# Designing a nanobody against dihydroneopterin aldolase

Target, dihydroneopterin aldolase from a Verrucomicrobiaceae bacterium: MSSSTTRRRNSAGFPPPTLSNSISTNPPASSSRRLSDRNSFPMQTPDTIEIRRLRVETHIGVPDEERAASQTLLVTIRMTPSQGFDGLADDISRTIDYYQVSLSIEALAAAKPRKLIETLATDIAGHLLENHPLSHVAITIEKHILPNTECVAVHIERAR

Starting nanobody, numbered sequentially: EVQLVESGGGLVQAGGSLRLSCAASGFTFDNAVLTWYRQAPGKEREWVAAIIIGGFTDYADSVKGRFTISRDNSKNTVYLQMNSLKPEDTAVYYCNVKIKEGGRRWYSYWGQGTQVTVSS

Backbone model:
Amino acid sequence: MSSSTTRRRNSAGFPPPTLSNSISTNPPASSSRRLSDRNSFPMQTPDTIEIRRLRVETHIGVPDEERAASQTLLVTIRMTPSQGFDGLADDISRTIDYYQVSLSIEALAAAKPRKLIETLATDIAGHLLENHPLSHVAITIEKHILPNTECVAVHIERAR
Amino acid sequence: EVQLVESGGGLVQAGGSLRLSCAASGFTFDNAVLTWYRQAPGKEREWVAAIIIGGFTDYADSVKGRFTISRDNSKNTVYLQMNSLKPEDTAVYYCNVKIKEGGRRWYSYWGQGTQVTVSS
């Protein structure tokens, strides 16, 4: 007989497992987790601003004929400001202006043709870290080109 | 109305230098993509260099190390400093600006071009 009364559907007829068949040397998991959590709880996760699936127009692709025409890519940017959101005094000058960031990313994409979406991703990350007080950025670029998948995507992260 | 006026073209010997200027009006440089293109006789227009706010610049491989794009926001002017010119650089050079203002669409505007001729 199965040792577990499965939470699965029709387990109602199974008797509960007998303790004499259980050779349990399980550590006291709940006590250990409680103490560990309290004593080693990490600091608060950083505040972030995310721009999701920003549509950018760019000339992209390895083949010359593909790169000749404009294509739309979808860019997701997650930014970690060097300072969190406390102390902003409701003042846009004290935080990252995500509208201006979105405009700059569109401009970067429009500024030159590129062969690789990896190159666009690294250009975006470098631009953001150089021009904004960020400790971290994560960039994802989606290109919807291949017939047997929803998209090809690249993802990079950069600090400082 | 957006207007772009190129100047600074002319005839120069190989190895020489020219500085092109593009004076712009009718928009704010802060969110513009500023680009130089060129078109040689019988060829398609070719991207040469671009600059955006924040100082990002890039160049076509054929001009890297010889050409420098820059801008002066107080004068609404973009420049192309062209050094070590070669006969292959002979072309009409066009200033281009791409702008997104208030909307979701980029608009592209072109100057009339300035001729650069590099003699051997």

Every structure and binding effect described here is predicted by computation, not measured.

## 1. K98R

Problem: What happens when K98R replaces one positive side chain with another in the binder's CDR3?

Solution: Predicted binding is essentially unchanged. K98 only grazes target A110, whereas arginine rests against it and hydrogen-bonds to its backbone. The added bond brings no clear benefit, so the starting design remains the baseline.

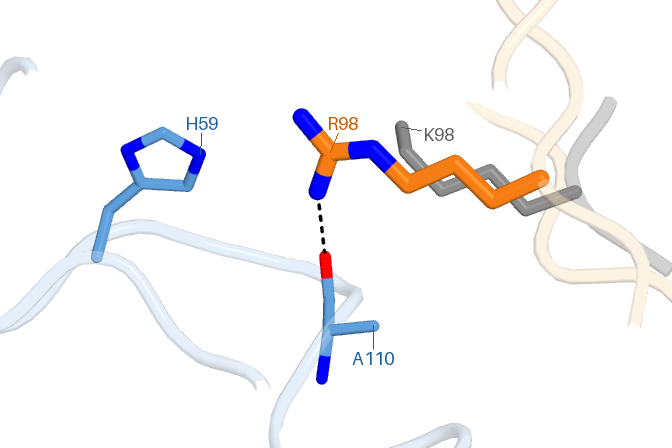
K98R is shown with target H59 and A110, with the old side chain gray, the new one orange and target residues blue. Only one of the repeated predictions is pictured each time, with dashes for its possible hydrogen bonds; some don't hold up in repeat predictions, and the text doesn't count them.

## 2. V33G

Problem: How does V33G, in CDR1, affect predicted binding?

Solution: It is sharply reduced. V33 lies against target A107, A110 and A111, and the glycine candidate has no reliably modelled pose. These helical alanines offer a shallow nonpolar surface, which glycine presumably leaves uncovered.

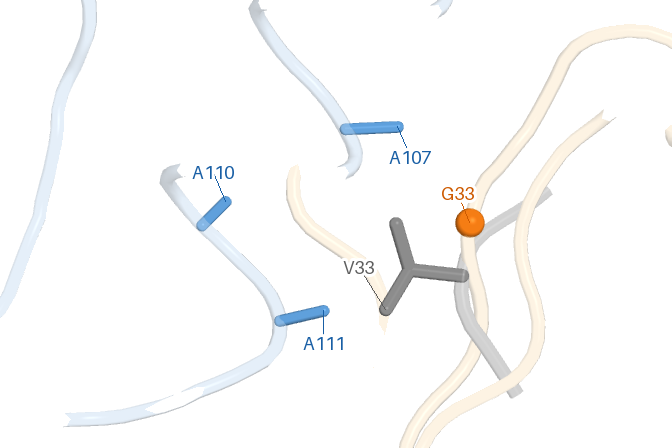
V33G is shown with target A107, A110 and A111.

## 3. V33Y

Problem: What does an aromatic replacement, V33Y, do at the same position?

Solution: It is predicted to be severely damaging. Valine's fit against the target alanines gives way to an uncertain placement of the binder. Tyrosine may be too bulky to sit so near the helix.

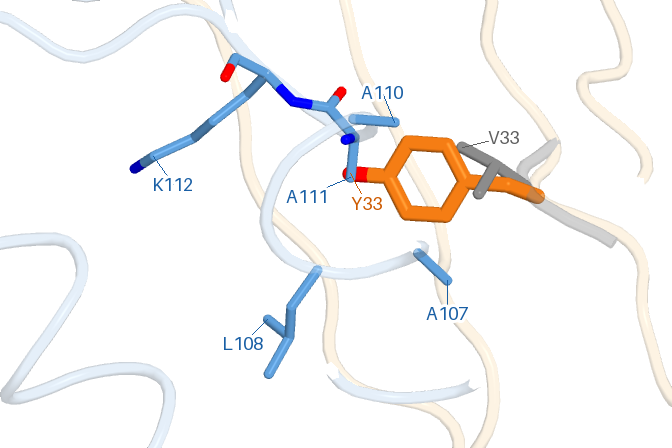
V33Y is laid onto the earlier pose, beside target A107, L108, A110, A111 and K112.

## 4. T35I+I52F

Problem: How does a candidate with T35I+I52F, in CDR1 and CDR2, fare?

Solution: The predicted effect is negative. I35 meets target A111 more fully than threonine does, and F52 adds target L108 and H127 to isoleucine's contact with A107. The pose shifts, bringing binder K98 against target A110 but separating binder V33, W47 and F56 from target A111, P113 and L108, respectively. These losses may outweigh the gains, though neither replacement can be blamed alone.

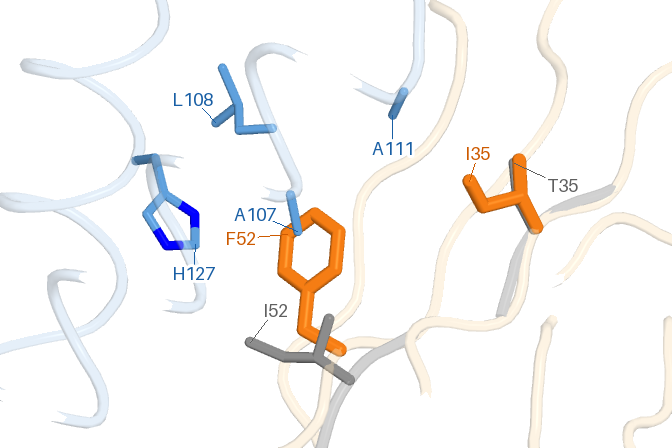
T35I+I52F is shown with target A107, L108, A111 and H127, with the old binder laid onto the new pose.

## 5. V33F

Problem: What follows from V33F, which supplies tyrosine's ring without its hydroxyl?

Solution: Predicted binding is reduced. Unlike valine on the target alanines, phenylalanine yields no dependable pose. The penalty is milder than tyrosine's, but suggests that the ring itself fits poorly.

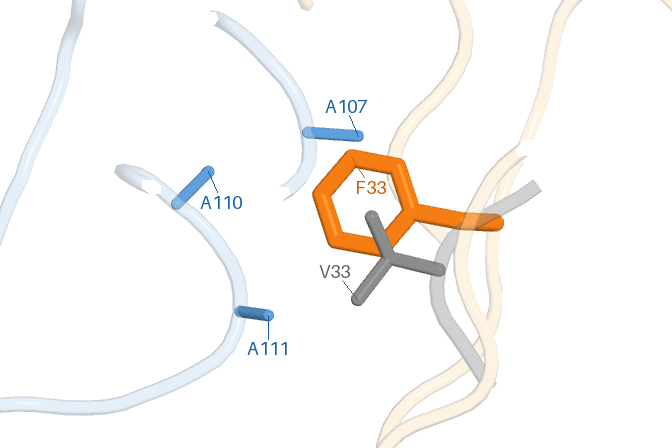
V33F is shown with target A107, A110 and A111.

## 6. N31Y+K98F

Problem: What is the effect of adding rings to CDR1 and CDR3 through N31Y+K98F?

Solution: The pair is predicted to be tolerated, without clear gain. N31 and K98 scarcely reach target L103 and A110. In a shifted pose, Y31 leans on target L103 and F98 on target E57 and A110. Extra contact alone does not displace the baseline.

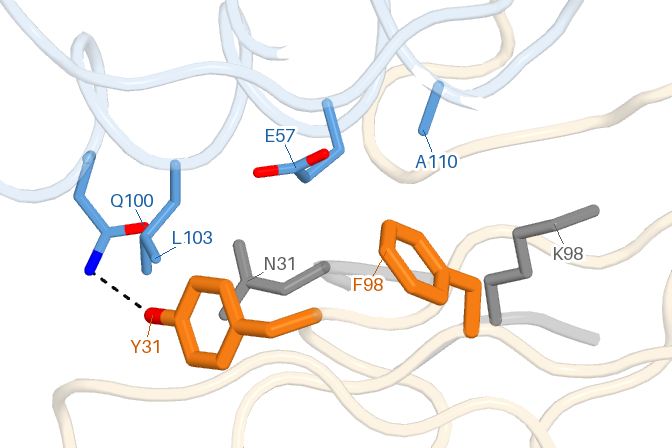
N31Y+K98F is shown with target E57, Q100, L103 and A110.

## 7. K100Y

Problem: What happens when K100Y removes a charge from CDR3?

Solution: Predicted binding stays about the same. K100 lies against target E106 and forms a salt bridge with it, while tyrosine only brushes it. The bridge appears dispensable, perhaps because pairing charges costs them favorable interactions with water. The baseline keeps lysine.

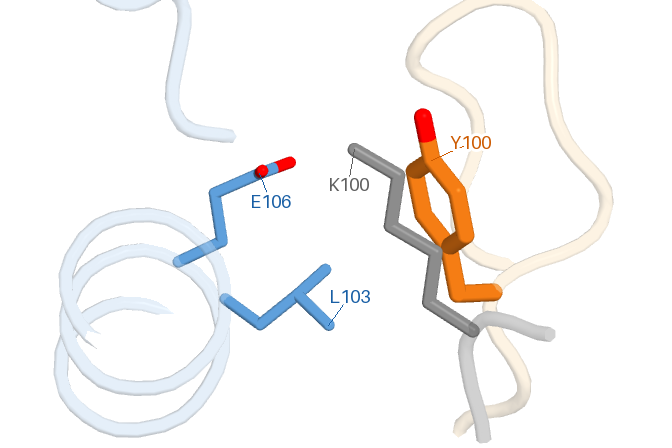
K100Y is shown with target L103 and E106.

## 8. V33I

Problem: How does V33I, which adds one carbon in CDR1, compare with the baseline?

Solution: Predicted binding is greatly improved, and this candidate becomes the baseline. Like valine, isoleucine covers target A107, A110 and A111, but the pose shifts and binder I53 now meets target L103 and S104. The slightly longer aliphatic chain plausibly seats the binder better along the helix.

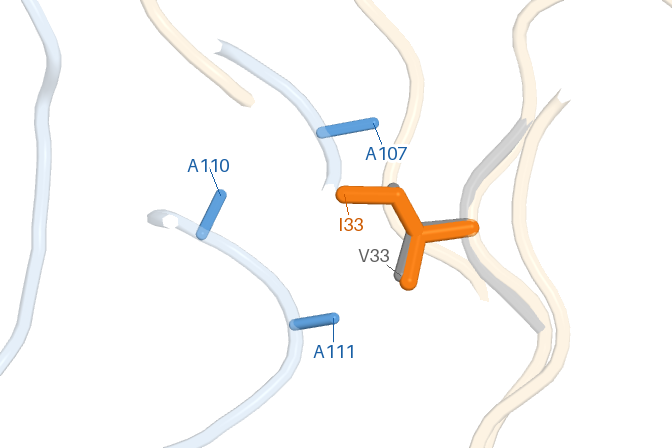
V33I is shown with target A107, A110 and A111, with the old binder laid onto the new pose.

## 9. I33T

Problem: What does I33T, with its smaller, polar side chain, do to this baseline?

Solution: The predicted effect is strongly negative. Threonine retains target A111 but loses A107 and A110, and binder R104 leaves target R55 as the pose moves. Shorter reach and a hydroxyl facing nonpolar methyl groups probably both contribute.

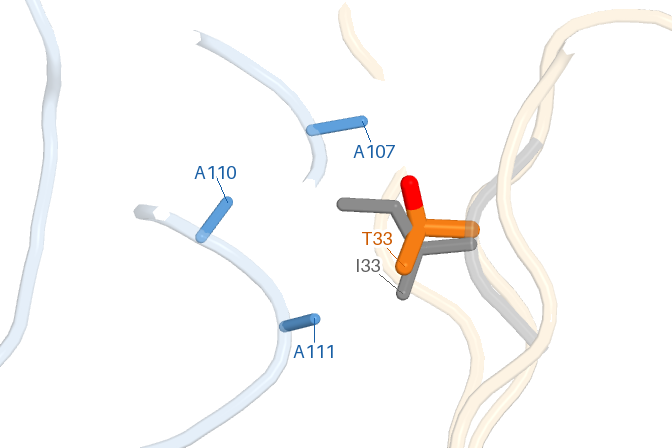
I33T is shown with target A107, A110 and A111.

## 10. R104S

Problem: What comes of shortening a CDR3 side chain with R104S?

Solution: The predicted effect is roughly neutral, and the baseline stands. Arginine lies against target R55, while serine only skims target R55 and E57. Repulsion between the arginines may offset whatever their contact provides.

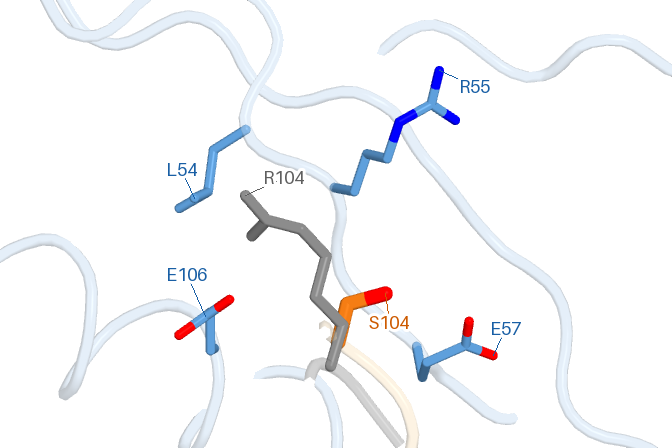
R104S is shown with target L54, R55, E57 and E106.

## 11. R104F

Problem: How does R104F fare at that same position?

Solution: It is predicted to be advantageous and joins the baseline. Where arginine contacts target R55, phenylalanine contacts both R55 and E57 in an adjusted pose. An uncharged ring can probably rest on the carbon portions of these strand residues without repulsion.

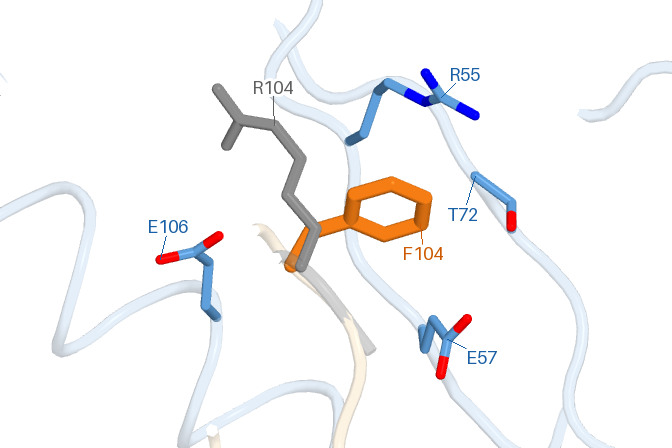
R104F is shown with target R55, E57, T72 and E106, with the old binder laid onto the new pose.

## 12. F56T

Problem: What happens when F56T removes a ring from CDR2?

Solution: Predicted binding is about unchanged. In the current baseline, F56 touches target H127 and N131. Threonine keeps only H127 as the pose shifts, suggesting that the N131 contact contributes little. F56 stays.

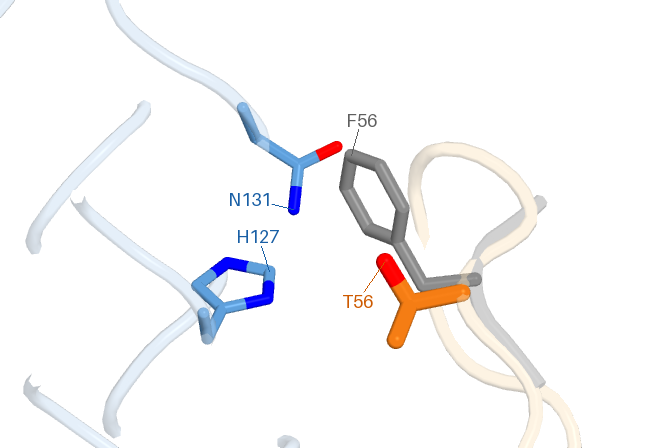
F56T is shown with target H127 and N131.

## 13. G55D+Y107A

Problem: What is the result of G55D+Y107A, in the binder's CDR2 and CDR3?

Solution: The predicted effect is positive, and both replacements enter the baseline. Neither position touches the target consistently, before or after. The pose shifts, however: binder F104 reaches target T72, and binder W106 gains a backbone hydrogen bond to target E57. Altered loop shape is a possible cause, but the contacts do not reveal which replacement matters.

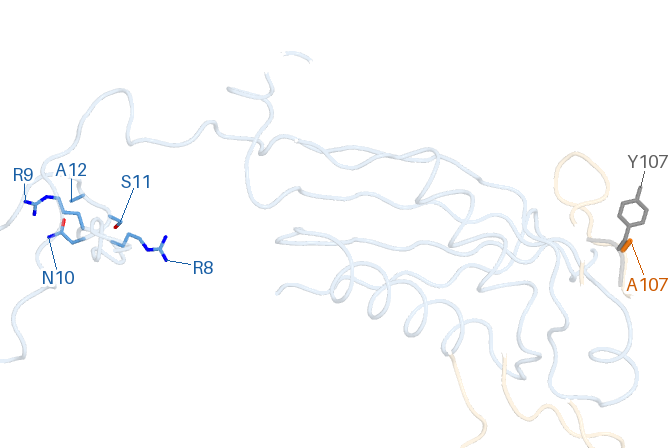
Y107A is shown with target R8, R9, N10, S11 and A12.

## 14. L34G+F56T

Problem: How does L34G+F56T, which trims side chains in CDR1 and CDR2, compare?

Solution: The pair is predicted to be tolerated, with no clear advantage, and is not carried forward. Binder position 34 has no lasting target contact as either residue. T56 again keeps target H127 and gives up N131, while binder K100 gains close contact with target E106.

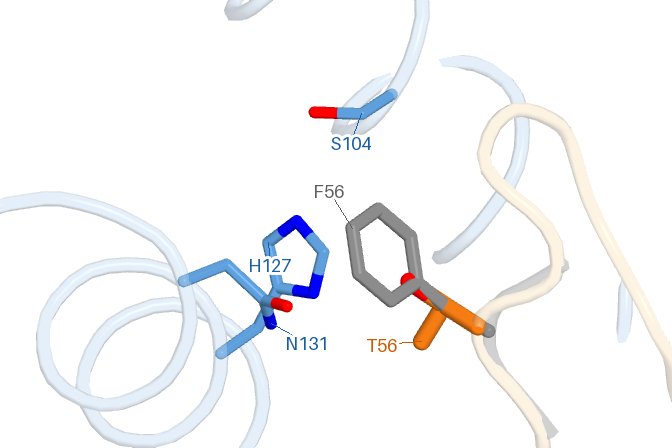
F56T is shown with target S104, H127 and N131.

## 15. F56W

Problem: What does enlarging the CDR2 ring with F56W do?

Solution: Predicted binding is reduced. Tryptophan contacts target L108 instead of H127 and N131. Binder A50 gains target A111, and binder E44 moves away from the like-charged target D64, but binder I53 loses target L103. The larger ring may disturb how CDR2 sits on the helices.

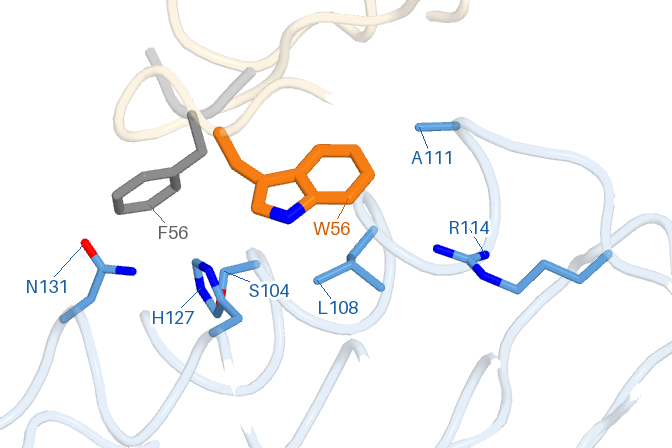
F56W is shown with target S104, L108, A111, R114, H127 and N131.

## What this target wants from a binder

The best design is candidate 13, carrying V33I+G55D+R104F+Y107A, with predicted binding greatly improved over the start and a confidently modelled interface.

Final sequence: EVQLVESGGGLVQAGGSLRLSCAASGFTFDNAILTWYRQAPGKEREWVAAIIIGDFTDYADSVKGRFTISRDNSKNTVYLQMNSLKPEDTAVYYCNVKIKEGGFRWASYWGQGTQVTVSS

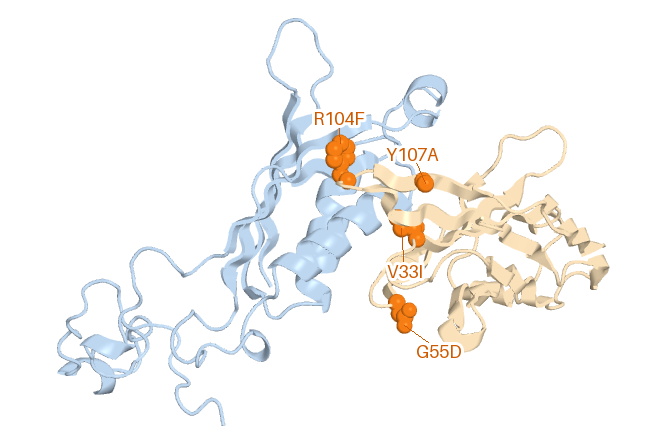
The final complex is shown with the target pale blue, the binder pale orange and side chains that differ from the start as orange spheres.

Above all, the predictions favor a medium-sized aliphatic side chain at binder position 33, facing target A107, A110 and A111. Isoleucine does best among those tried. At binder position 104, they favor phenylalanine, which ends up against target R55 and T72. G55D+Y107A is supported only as a pair.

Unchanged binder residues complete the modelled interface. I52 and I53 lie along the target helix at L103, S104, A107 and L108. Binder W106 covers target E106, A107 and A110 and hydrogen-bonds to E57. Binder W47 hydrogen-bonds to the backbone of target A111, and binder D58 forms a salt bridge with target K112. None of these binder residues is tested alone.

Binder positions 31, 34, 98 and 100 appear more forgiving, and position 56 accepts phenylalanine or threonine. The predictions argue against glycine, threonine or the tested aromatics at 33, tryptophan at 56, and the pair T35I+I52F. They favor a close nonpolar fit along the helix over simply adding bulk.